# A nanobody on the helical face of a MogA/MoaB family protein

The surface covered here is a patch of helices edged by loops. Its middle is greasy, its rim is rich in acidic side chains, and the neighbouring loops expose backbone. It belongs to the target, a MogA/MoaB family molybdenum cofactor biosynthesis protein from Halobacteria; the binder is a nanobody. Every structure and binding effect described below is computed; none has been measured.

Target sequence: MSPHHDHGVDEVSIALVTISTSRTKATDASGDAIVAAVTDTPGVTLSDRRLVDDDADAIETTLGNLVADPDVDAIVTTGGTGITPDDVTIDVAEDAFEVELPGFGEHFRRRSIEDIGTHAIATRATAGVIDQTVVFCLPGSEAAVTLGTEEIILPEIAHLVAMATR

Starting binder sequence: QVQLVESGGGLVRPGGSLRLSCAASGSILNFYLMGWYRQAPGKQRELVARITSSGITRYADSVKGRFTISRDNAKNAVYLQMNSLKPEDTAVYYCNADGVLDPVQKYWGQGTQVTVSS

This is the structural model for those sequences.
Amino acid sequence: MSPHHDHGVDEVSIALVTISTSRTKATDASGDAIVAAVTDTPGVTLSDRRLVDDDADAIETTLGNLVADPDVDAIVTTGGTGITPDDVTIDVAEDAFEVELPGFGEHFRRRSIEDIGTHAIATRATAGVIDQTVVFCLPGSEAAVTLGTEEIILPEIAHLVAMATR
Amino acid sequence: QVQLVESGGGLVRPGGSLRLSCAASGSILNFYLMGWYRQAPGKQRELVARITSSGITRYADSVKGRFTISRDNAKNAVYLQMNSLKPEDTAVYYCNADGVLDPVQKYWGQGTQVTVSS
């Protein structure tokens, strides 16, 4: 018998993780954009918001703690998805994924190509499942989080969470 | 490089209307996110409205129902129709554009003054 969150049939709880060495909560415009989108979406709530350095151990620990939290159905990260040495989010997340969702990254990049062309190949946005928690990793820009959150994640999140918790 | 040029500001009586325009030049790429922010004297710059290249909009609560944002993707242009203007809407209005790219590149216009007064 698999436990379900006692949120009702159509309630999904998201934790937000901003990955940046330079930002604070006061200067996290991308995080604020995600919070606003979640707040305006019926059936979706924000249960936690974290700010974490671009450090693999810190990211791994934070993801592990949130996956273990029964009040968290999904995690959305922003930052650390590029190709520089400091961009470690994708490496940490992919090592932890039990199930990968390659269609998320494919859709994100396909949509990005319409606006920025081949520059889209420089982002490694991805998604997967750790235990029963759905994890989405987005680039750090406000435009990127708006695209990923409003056009992809929020429309699909209830379905994906239901599938991941069966 | 990329230049954002606002126009349409001015002086208007309460209850009146203005239409702001902003066009981007100097880039062959479209901007996914375009919008309008405003800053009144002594206050922080705040989001007024923004619109994605796919047409998804978001408005500050204080302007919902009175302001309408729209865009022309072919021109990389964004517009703000401001109706039922109030003295509280008095501010410098800034055009903003942002692309889906790491590292982050945000572009701002020089601002256009909107004054709502008797």

Residues are numbered sequentially along each chain, not by an antibody scheme. On the target, Phe108, Ile116, Ala143, Ala144 and Leu147 form the greasy middle. Asp40, Asp115, Glu142, Glu150 and Glu151 supply negative charge, and the loops around Gly82 and Ser141 lie alongside. The binder meets this surface with three loops, CDR1, CDR2 and CDR3. Each step below makes one or more substitutions in the running best, the most favorable design so far.

**Step 1.** The substitutions are N30R in CDR1 and V100I and D102E in CDR3. In the starting binder, Asn30 grazes the target's Glu114 and Asp115, Val100 packs against Phe108, Ala143, Ala144 and Leu147, and Asp102 lightly touches Thr81, Gly82, Pro139 and Gly140. Introduced together, they produce a large predicted loss in binding to the target, so the starting binder remains the running best. The variant's placement is too uncertain to read new contacts from it, and the old contacts do not explain so large a drop from such modest changes.

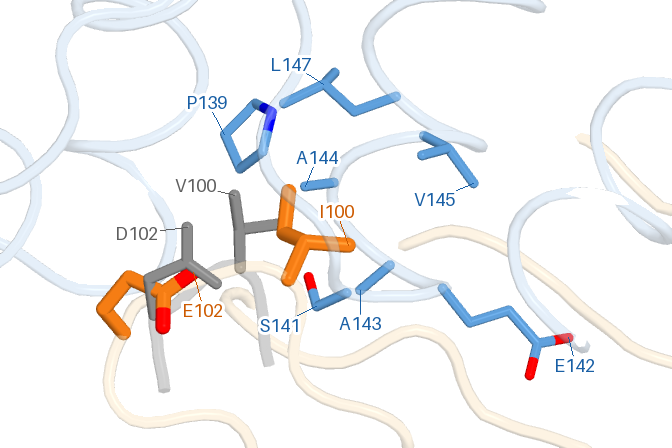
V100I and D102E, laid onto the earlier design's pose, with old side chains gray, new ones orange, and target residues Pro139, Ser141, Glu142, Ala143, Ala144, Val145 and Leu147 blue. Dashes in these pictures mark polar contacts in a single prediction; some don't hold up in repeat predictions, and the text doesn't count them.

**Step 2.** Here come R58M in CDR2 and V100M and L101S in CDR3. Arg58 forms salt bridges with the target's Asp40 and Glu150, packs on Ala36, Ala37 and Asp40, and hydrogen-bonds to the backbone of Ala36. Val100 sits in the greasy middle, and Leu101 packs on Ile116 and His119. It would seem that this trio leaves predicted affinity lower, and the starting binder is kept. No reliable pose emerges. One likely contributor is R58M, since methionine has no charge to offer the two acids, but the three effects cannot be separated.

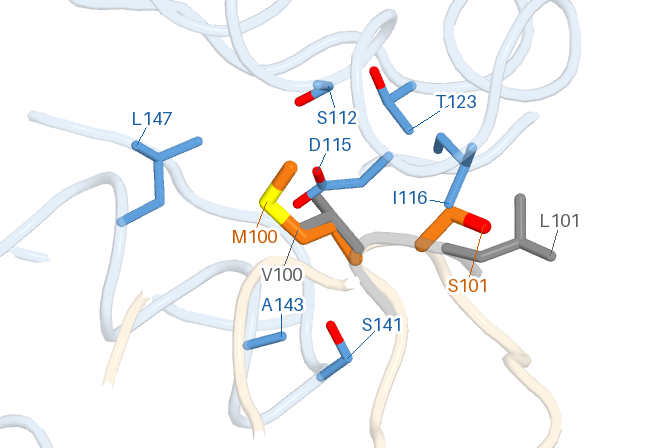
V100M and L101S near target residues Ser112, Asp115, Ile116, Thr123, Ser141, Ala143 and Leu147.

**Step 3.** The substitutions are Y32L in CDR1, S53H in CDR2 and L101Y in CDR3. Tyr32 hydrogen-bonds to the target's Glu151 and packs on it and on Asp115, Ala143, Thr146 and Leu147. Ser53 brushes Arg111 and Asp115; Leu101 covers Ile116 and His119. Where all three are made, this binder's predicted affinity slips a long way, and the starting binder still stands. The new contacts cannot be modelled confidently. Leucine cannot replace tyrosine's hydrogen bond, which may be part of the cost.

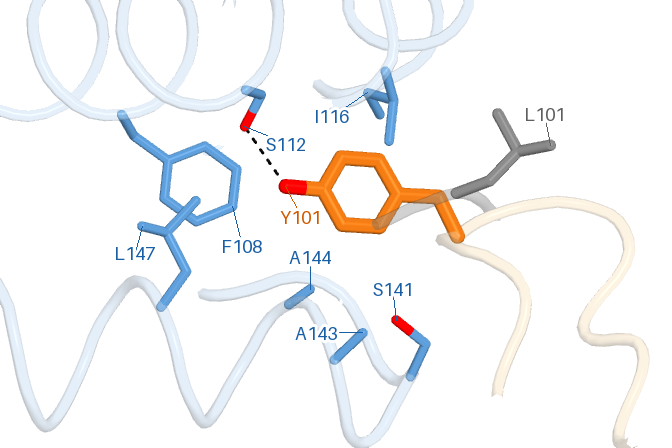
L101Y near target residues Phe108, Ser112, Ile116, Ser141, Ala143, Ala144 and Leu147.

**Step 4.** V100I is made alone, in CDR3, where Val100 packs on the target's Phe108, Ala143, Ala144 and Leu147. Following V100I, the target is predicted to be bound better than by the running best, and the variant takes over that role. Ile100 packs on Phe108, Ser112, Ile116 and Ala144, and its backbone hydrogen-bonds to Ser141. Leu29 in CDR1 now also packs on His119. The slightly larger greasy side chain probably suits this greasy ground.

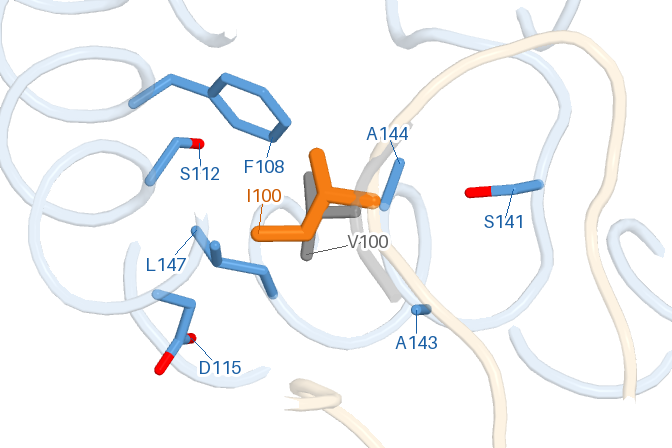
V100I near target residues Phe108, Ser112, Asp115, Ser141, Ala143, Ala144 and Leu147.

**Step 5.** Now Y32L in CDR1, S54P in CDR2 and D102Y in CDR3 are combined. Tyr32 and Ser54 each hydrogen-bond to the target's Glu151, and Tyr32 also packs on Arg111, Ala143, Thr146, Leu147 and Glu151. Asp102 skims Thr81, Pro139, Gly140 and Ser141. If these were made, binding to the target would probably be badly compromised, so the step 4 design is retained. The pose is unreliable. Neither leucine nor proline has a side chain able to hydrogen-bond to Glu151, a plausible part of the loss.

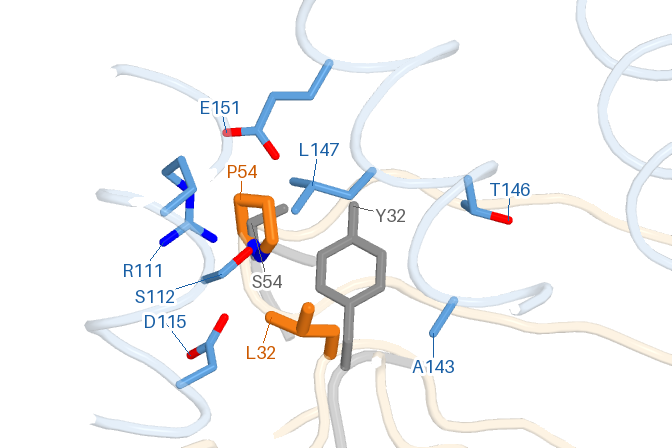
Y32L and S54P near target residues Arg111, Ser112, Asp115, Ala143, Thr146, Leu147 and Glu151.

**Step 6.** The substitutions are I56V in CDR2 and I100V and D102N in CDR3. Ile56 packs on the target's Glu151, Ile100 fills the greasy middle, and Asp102 makes only light loop contacts. Introduced into the running best, they produce a large predicted loss in binding, and the step 4 design stays. Val56 merely skims Glu150, Val100 keeps Phe108 and Ala144, and Asn102 has no steady contact. Leu29 loses Ile116 and His119, and Val104 loses Ser141, while Arg58 gains packing on Asp40. Two smaller greasy side chains may cover less surface, though the shares are unknown.

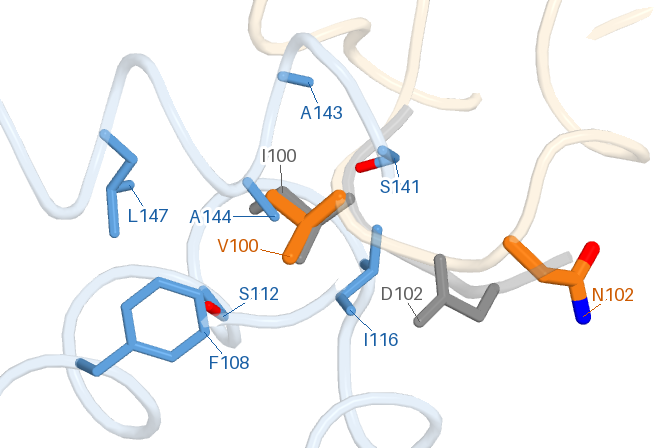
I100V and D102N near target residues Phe108, Ser112, Ile116, Ser141, Ala143, Ala144 and Leu147.

**Step 7.** L101S is tested by itself in CDR3, where Leu101 packs on the target's Ile116 and His119. It would seem that L101S leaves predicted affinity lower, and it is not carried forward. Ser101 only skims Ser141, and Leu29 loses His119, though Lys106 gains packing on Glu142. In this version of the loop, a small polar side chain probably cannot repay the greasy contact given up.

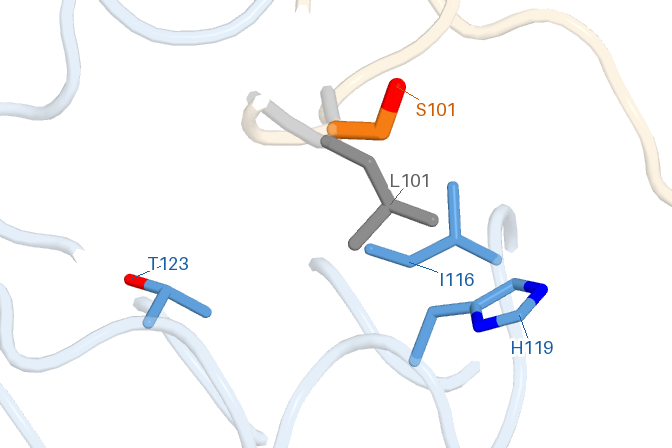
L101S near target residues Ile116, His119 and Thr123.

**Step 8.** K106Y changes the end of CDR3, where Lys106 forms a salt bridge with the target's Glu142. Where K106Y is made, this binder's predicted affinity slips, and lysine is kept. Tyr106 still hydrogen-bonds to and packs on Glu142, but the backbone hydrogen bond from Ile100 to Ser141 disappears. A likely reason is charge: neutral tyrosine cannot form the salt bridge.

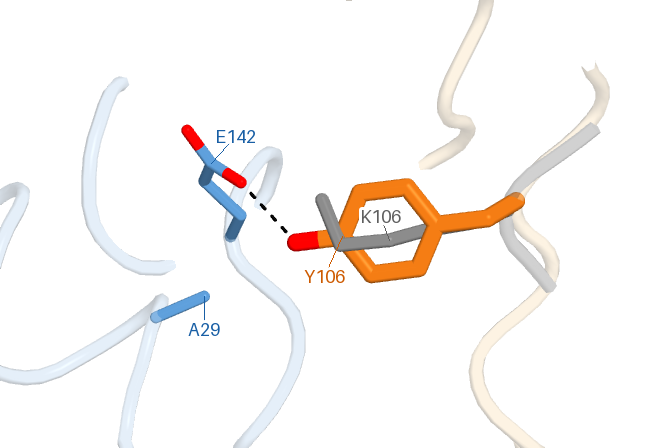
K106Y near target residues Ala29 and Glu142.

**Step 9.** D102E lengthens an acidic side chain in CDR3. Asp102 lightly touches the target's Thr81, Pro139, Gly140 and Ser141. Following D102E, the target is predicted to be bound as well as by the running best, which is left unchanged. Glu102 grazes Pro139, Gly140 and Ser141. Like charge and similarly slight contact fit the flat result.

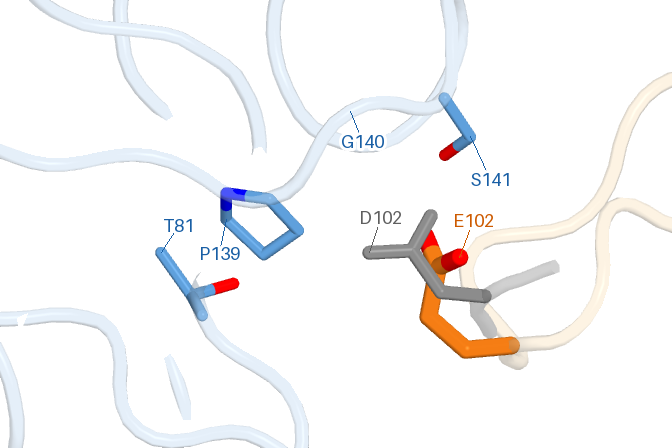
D102E near target residues Thr81, Pro139, Gly140 and Ser141.

**Step 10.** L101S returns, now with P103V and V104P, all in CDR3. Leu101 packs on the target's Ile116 and His119, Pro103 has no steady contact, and Val104 packs on Ser141. If these were made, binding to the target would probably be improved, and the triple variant becomes the running best. The backbone of Ser101 now hydrogen-bonds to both the backbone and the side chain of Ser141. Pro104 packs on Gly140, Val103 grazes Ser141, and Asp102 packs on Gly82, while Ile100 loses its backbone bond to Ser141. Since L101S alone lowers the prediction in step 7, the gain seems to depend on its companions, perhaps because moving the proline resettles the loop.

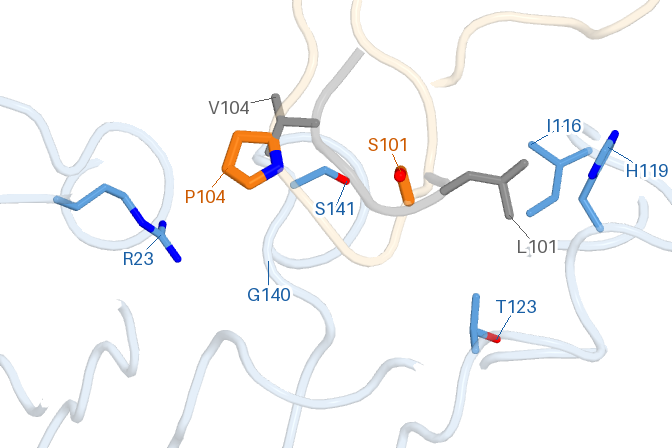
L101S and V104P near target residues Arg23, Ile116, His119, Thr123, Gly140 and Ser141.

**Step 11.** The substitutions are N30K in CDR1 and I100Q and V103Y in CDR3. Asn30 packs on the target's Asp115 and shares a backbone-to-backbone hydrogen bond with it. Ile100 packs on Phe108, Ser112, Ile116, Ala143 and Ala144; Val103 skims Ser141. Introduced together, they produce a large predicted loss in binding, and the step 10 design remains in place. The model does not settle on a trustworthy pose. Polar glutamine is a poor match for the greasy middle, which may account for some of the damage.

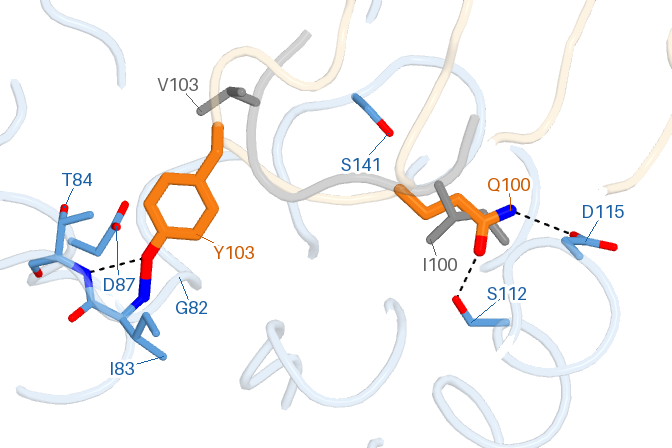
I100Q and V103Y near target residues Gly82, Ile83, Thr84, Asp87, Ser112, Asp115 and Ser141.

**Step 12.** N30S in CDR1 joins D98N and P104V in CDR3. Asn30 holds the target's Asp115 as before. The side chain of Asp98 hydrogen-bonds to the backbone of Glu142 and Ala143 and packs on Ala143, despite lying near Glu142's like charge. Pro104 packs on Gly140. It would seem that the trio leaves predicted affinity much lower, so the step 10 design is kept. Asn98 keeps only the packing on Ala143, Ser30 grazes Asp115 and Ile116, and Val104 grazes Ile116 and His119, though Tyr32 gains packing on Asp115. The lost hydrogen bonds at positions 30 and 98 probably contribute.

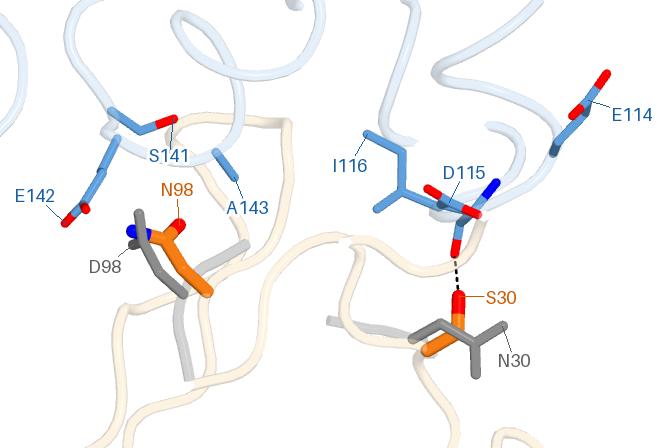
D98N and N30S near target residues Glu114, Asp115, Ile116, Ser141, Glu142 and Ala143.

**Step 13.** The substitutions are N30R in CDR1 and G99L and D102E in CDR3. Asn30 holds the target's Asp115, the backbone of Gly99 hydrogen-bonds to Ser141, and Asp102 packs on Gly82 and shares a backbone-to-backbone hydrogen bond with Gly140. Where all three are made, this binder's predicted affinity climbs, and the variant becomes the running best. Arg30 keeps Asp115, adds a salt bridge to it, and hydrogen-bonds to the backbone of Glu114. Leu99 merely keeps the backbone bond. Glu102 hydrogen-bonds to Thr81, Thr123 and the backbone of Gly82, and packs on Thr81, Gly82, Thr123 and Pro139, although Asp87 is a nearby like charge. Tyr32 also packs on Asp115. Arginine's positive charge suits the acidic rim, but the gain belongs to the set.

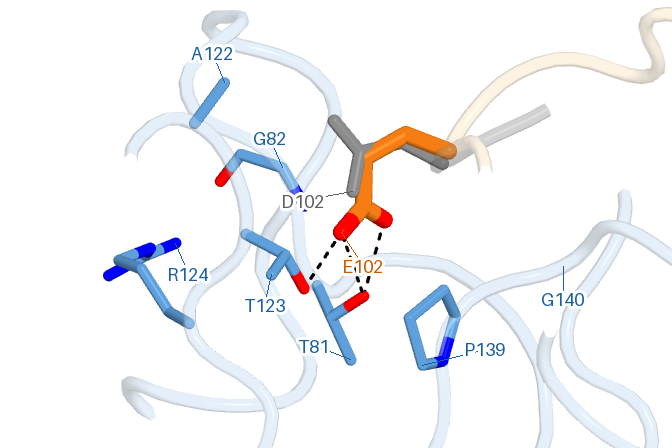
D102E near target residues Thr81, Gly82, Ala122, Thr123, Arg124, Pro139 and Gly140.

**Step 14.** S53L and S54Q in CDR2 are paired with I100L in CDR3. Ser53 hydrogen-bonds to the target's Asp115, Ser54 to Glu151, and Ile100 packs in the greasy middle. Following these changes, the target is predicted to be bound much worse than by the running best, so the step 13 design holds. Leu53 and Gln54 make only glancing contacts. Leu100 loses Phe108 but gains Asp115 and Leu147. Arg30 loses its packing and salt bridge with Asp115, and Ile56 its packing on Glu151. The lost polar contacts at the rim are a likely factor.

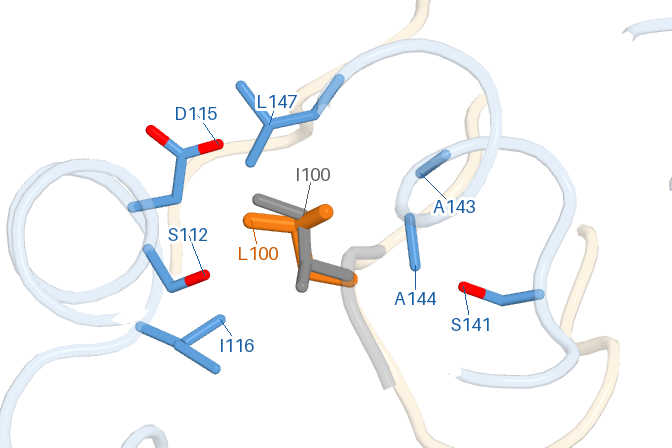
I100L near target residues Ser112, Asp115, Ile116, Ser141, Ala143, Ala144 and Leu147.

**Step 15.** The substitutions are L29Y in CDR1 and V103S and Q105E in CDR3. Leu29 packs on the target's Ile116 and His119, Val103 skims Ser141, and Gln105 has no steady contact. If these were made, binding to the target would probably be untouched, and the step 13 design is retained. Tyr29 packs on the same two residues, Ser103 grazes Gly140 and Ser141, and Glu105 still touches nothing steadily. Nearly unchanged contacts fit this result.

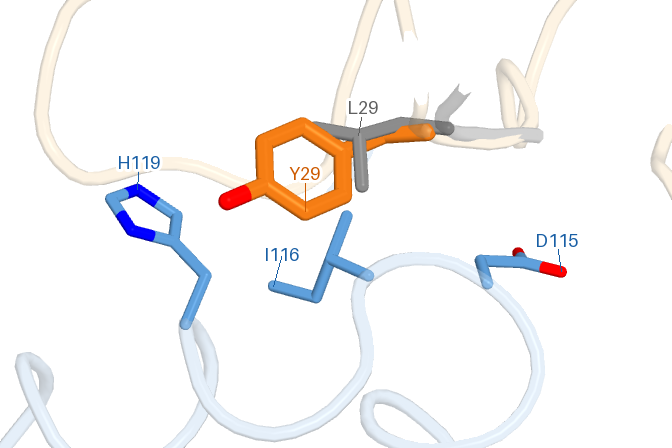
L29Y near target residues Asp115, Ile116 and His119.

**Step 16.** I100V is made alone in CDR3, where Ile100 packs on the target's Phe108, Ser112, Ile116, Ala143 and Ala144. Introduced into the running best, I100V produces no net change in predicted binding, and isoleucine stays. Val100 gives up only Ser112, while Tyr32 loses its packing on Asp115. Isoleucine's advantage in step 4 is not seen here, perhaps because the remodelled loop holds enough other contacts.

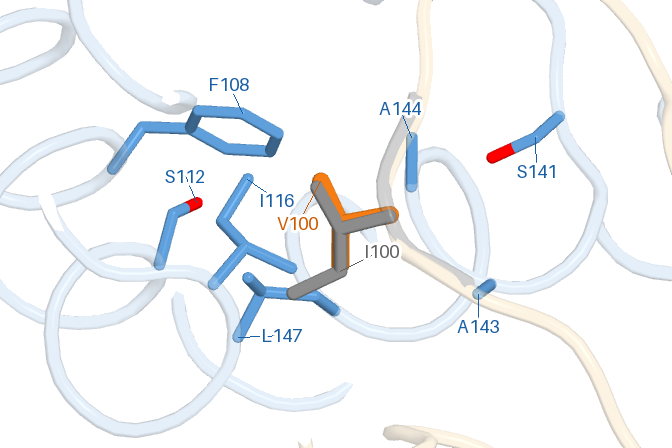
I100V near target residues Phe108, Ser112, Ile116, Ser141, Ala143, Ala144 and Leu147.

**Step 17.** L29P and L33Y in CDR1 accompany I100L in CDR3. Leu29 packs on the target's Ile116 and His119, Leu33 on Glu142, Ala143 and Thr146, and Ile100 on the greasy middle. It would seem that the trio leaves predicted affinity much lower, and it is set aside. Pro29 keeps only Ile116, and Tyr33 only Glu142, while Leu100 trades Phe108 for Asp115 and Leu147. Tyr32 loses Asp115, Asp98 its hydrogen bond to the backbone of Ala143, and Leu99 its backbone bond to Ser141. Tyrosine's bulk at position 33 may disturb the fit, but no single change can be blamed.

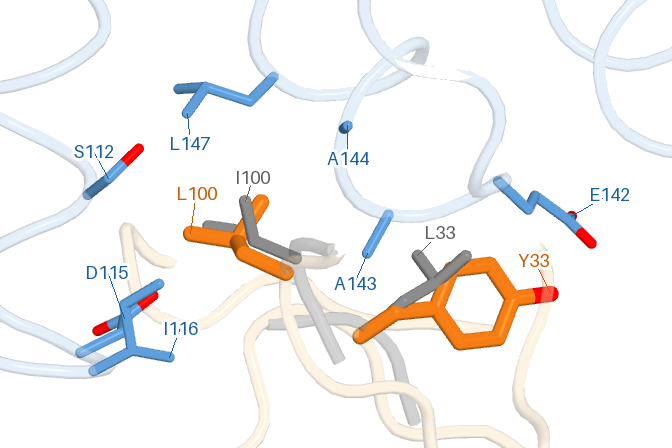
I100L and L33Y near target residues Ser112, Asp115, Ile116, Glu142, Ala143, Ala144 and Leu147.

The overall best is the step 13 design, predicted to bind far better than the starting binder. It carries N30R, G99L, V100I, L101S, D102E, P103V and V104P.

Final binder sequence: QVQLVESGGGLVRPGGSLRLSCAASGSILRFYLMGWYRQAPGKQRELVARITSSGITRYADSVKGRFTISRDNAKNAVYLQMNSLKPEDTAVYYCNADLISEVPQKYWGQGTQVTVSS

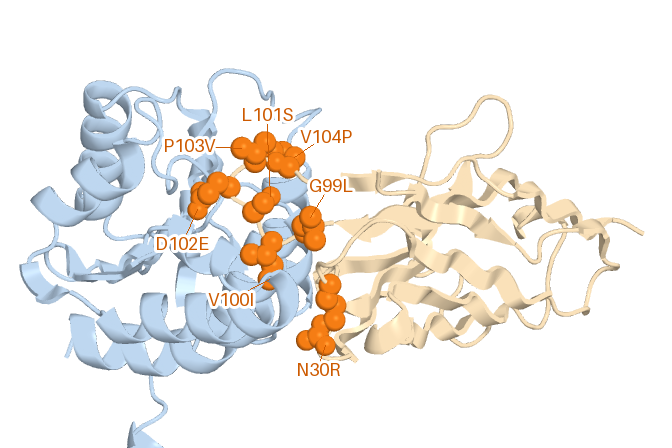
The whole final complex, with the target pale blue, the binder pale orange, and the side chains that differ from the start shown as orange spheres.

**What this target wants from a binder**

The predictions favor a greasy centre within a polar, charge-matched rim. At position 100, a branched aliphatic side chain suits Phe108, Ile116, Ala143 and Ala144. Isoleucine helps early, but valine serves as well in the final loop. Methionine, glutamine and leucine appear only in losing combinations, so the case against each is suggestive. Leu29 and Leu33 extend the greasy contact; tyrosine is tolerated at 29, whereas proline at 29 and tyrosine at 33 occur together in a large loss.

Around the rim, positive charge should face the target's acids: Arg30 toward Asp115, Arg50 toward Glu150, Arg58 toward Asp40 and Glu150, and Lys106 toward Glu142. Only the lysine is tested alone, and Arg50 is never varied. Tyr32, Ser53 and Ser54 offer hydrogen bonds to Asp115 or Glu151, and every set that replaces them loses. Asp98 is a useful exception to charge matching, since it holds the backbone of Glu142 and Ala143.

Along the target's Ser141 loop, the binder's own backbone does much of the work. Serine at 101 is favored with Val103 and Pro104, but not in the original loop. At 102, glutamate is neutral alone in the earlier loop and makes many contacts in the final one. Position 103 accepts valine or serine, and 105 appears permissive.

Best avoided are uncharged replacements for the basic residues, loss of the rim's hydrogen bonds, and polar side chains in the greasy centre. Context matters too: N30R, V100I and D102E accompany a large predicted loss in step 1, yet all three belong to the final design.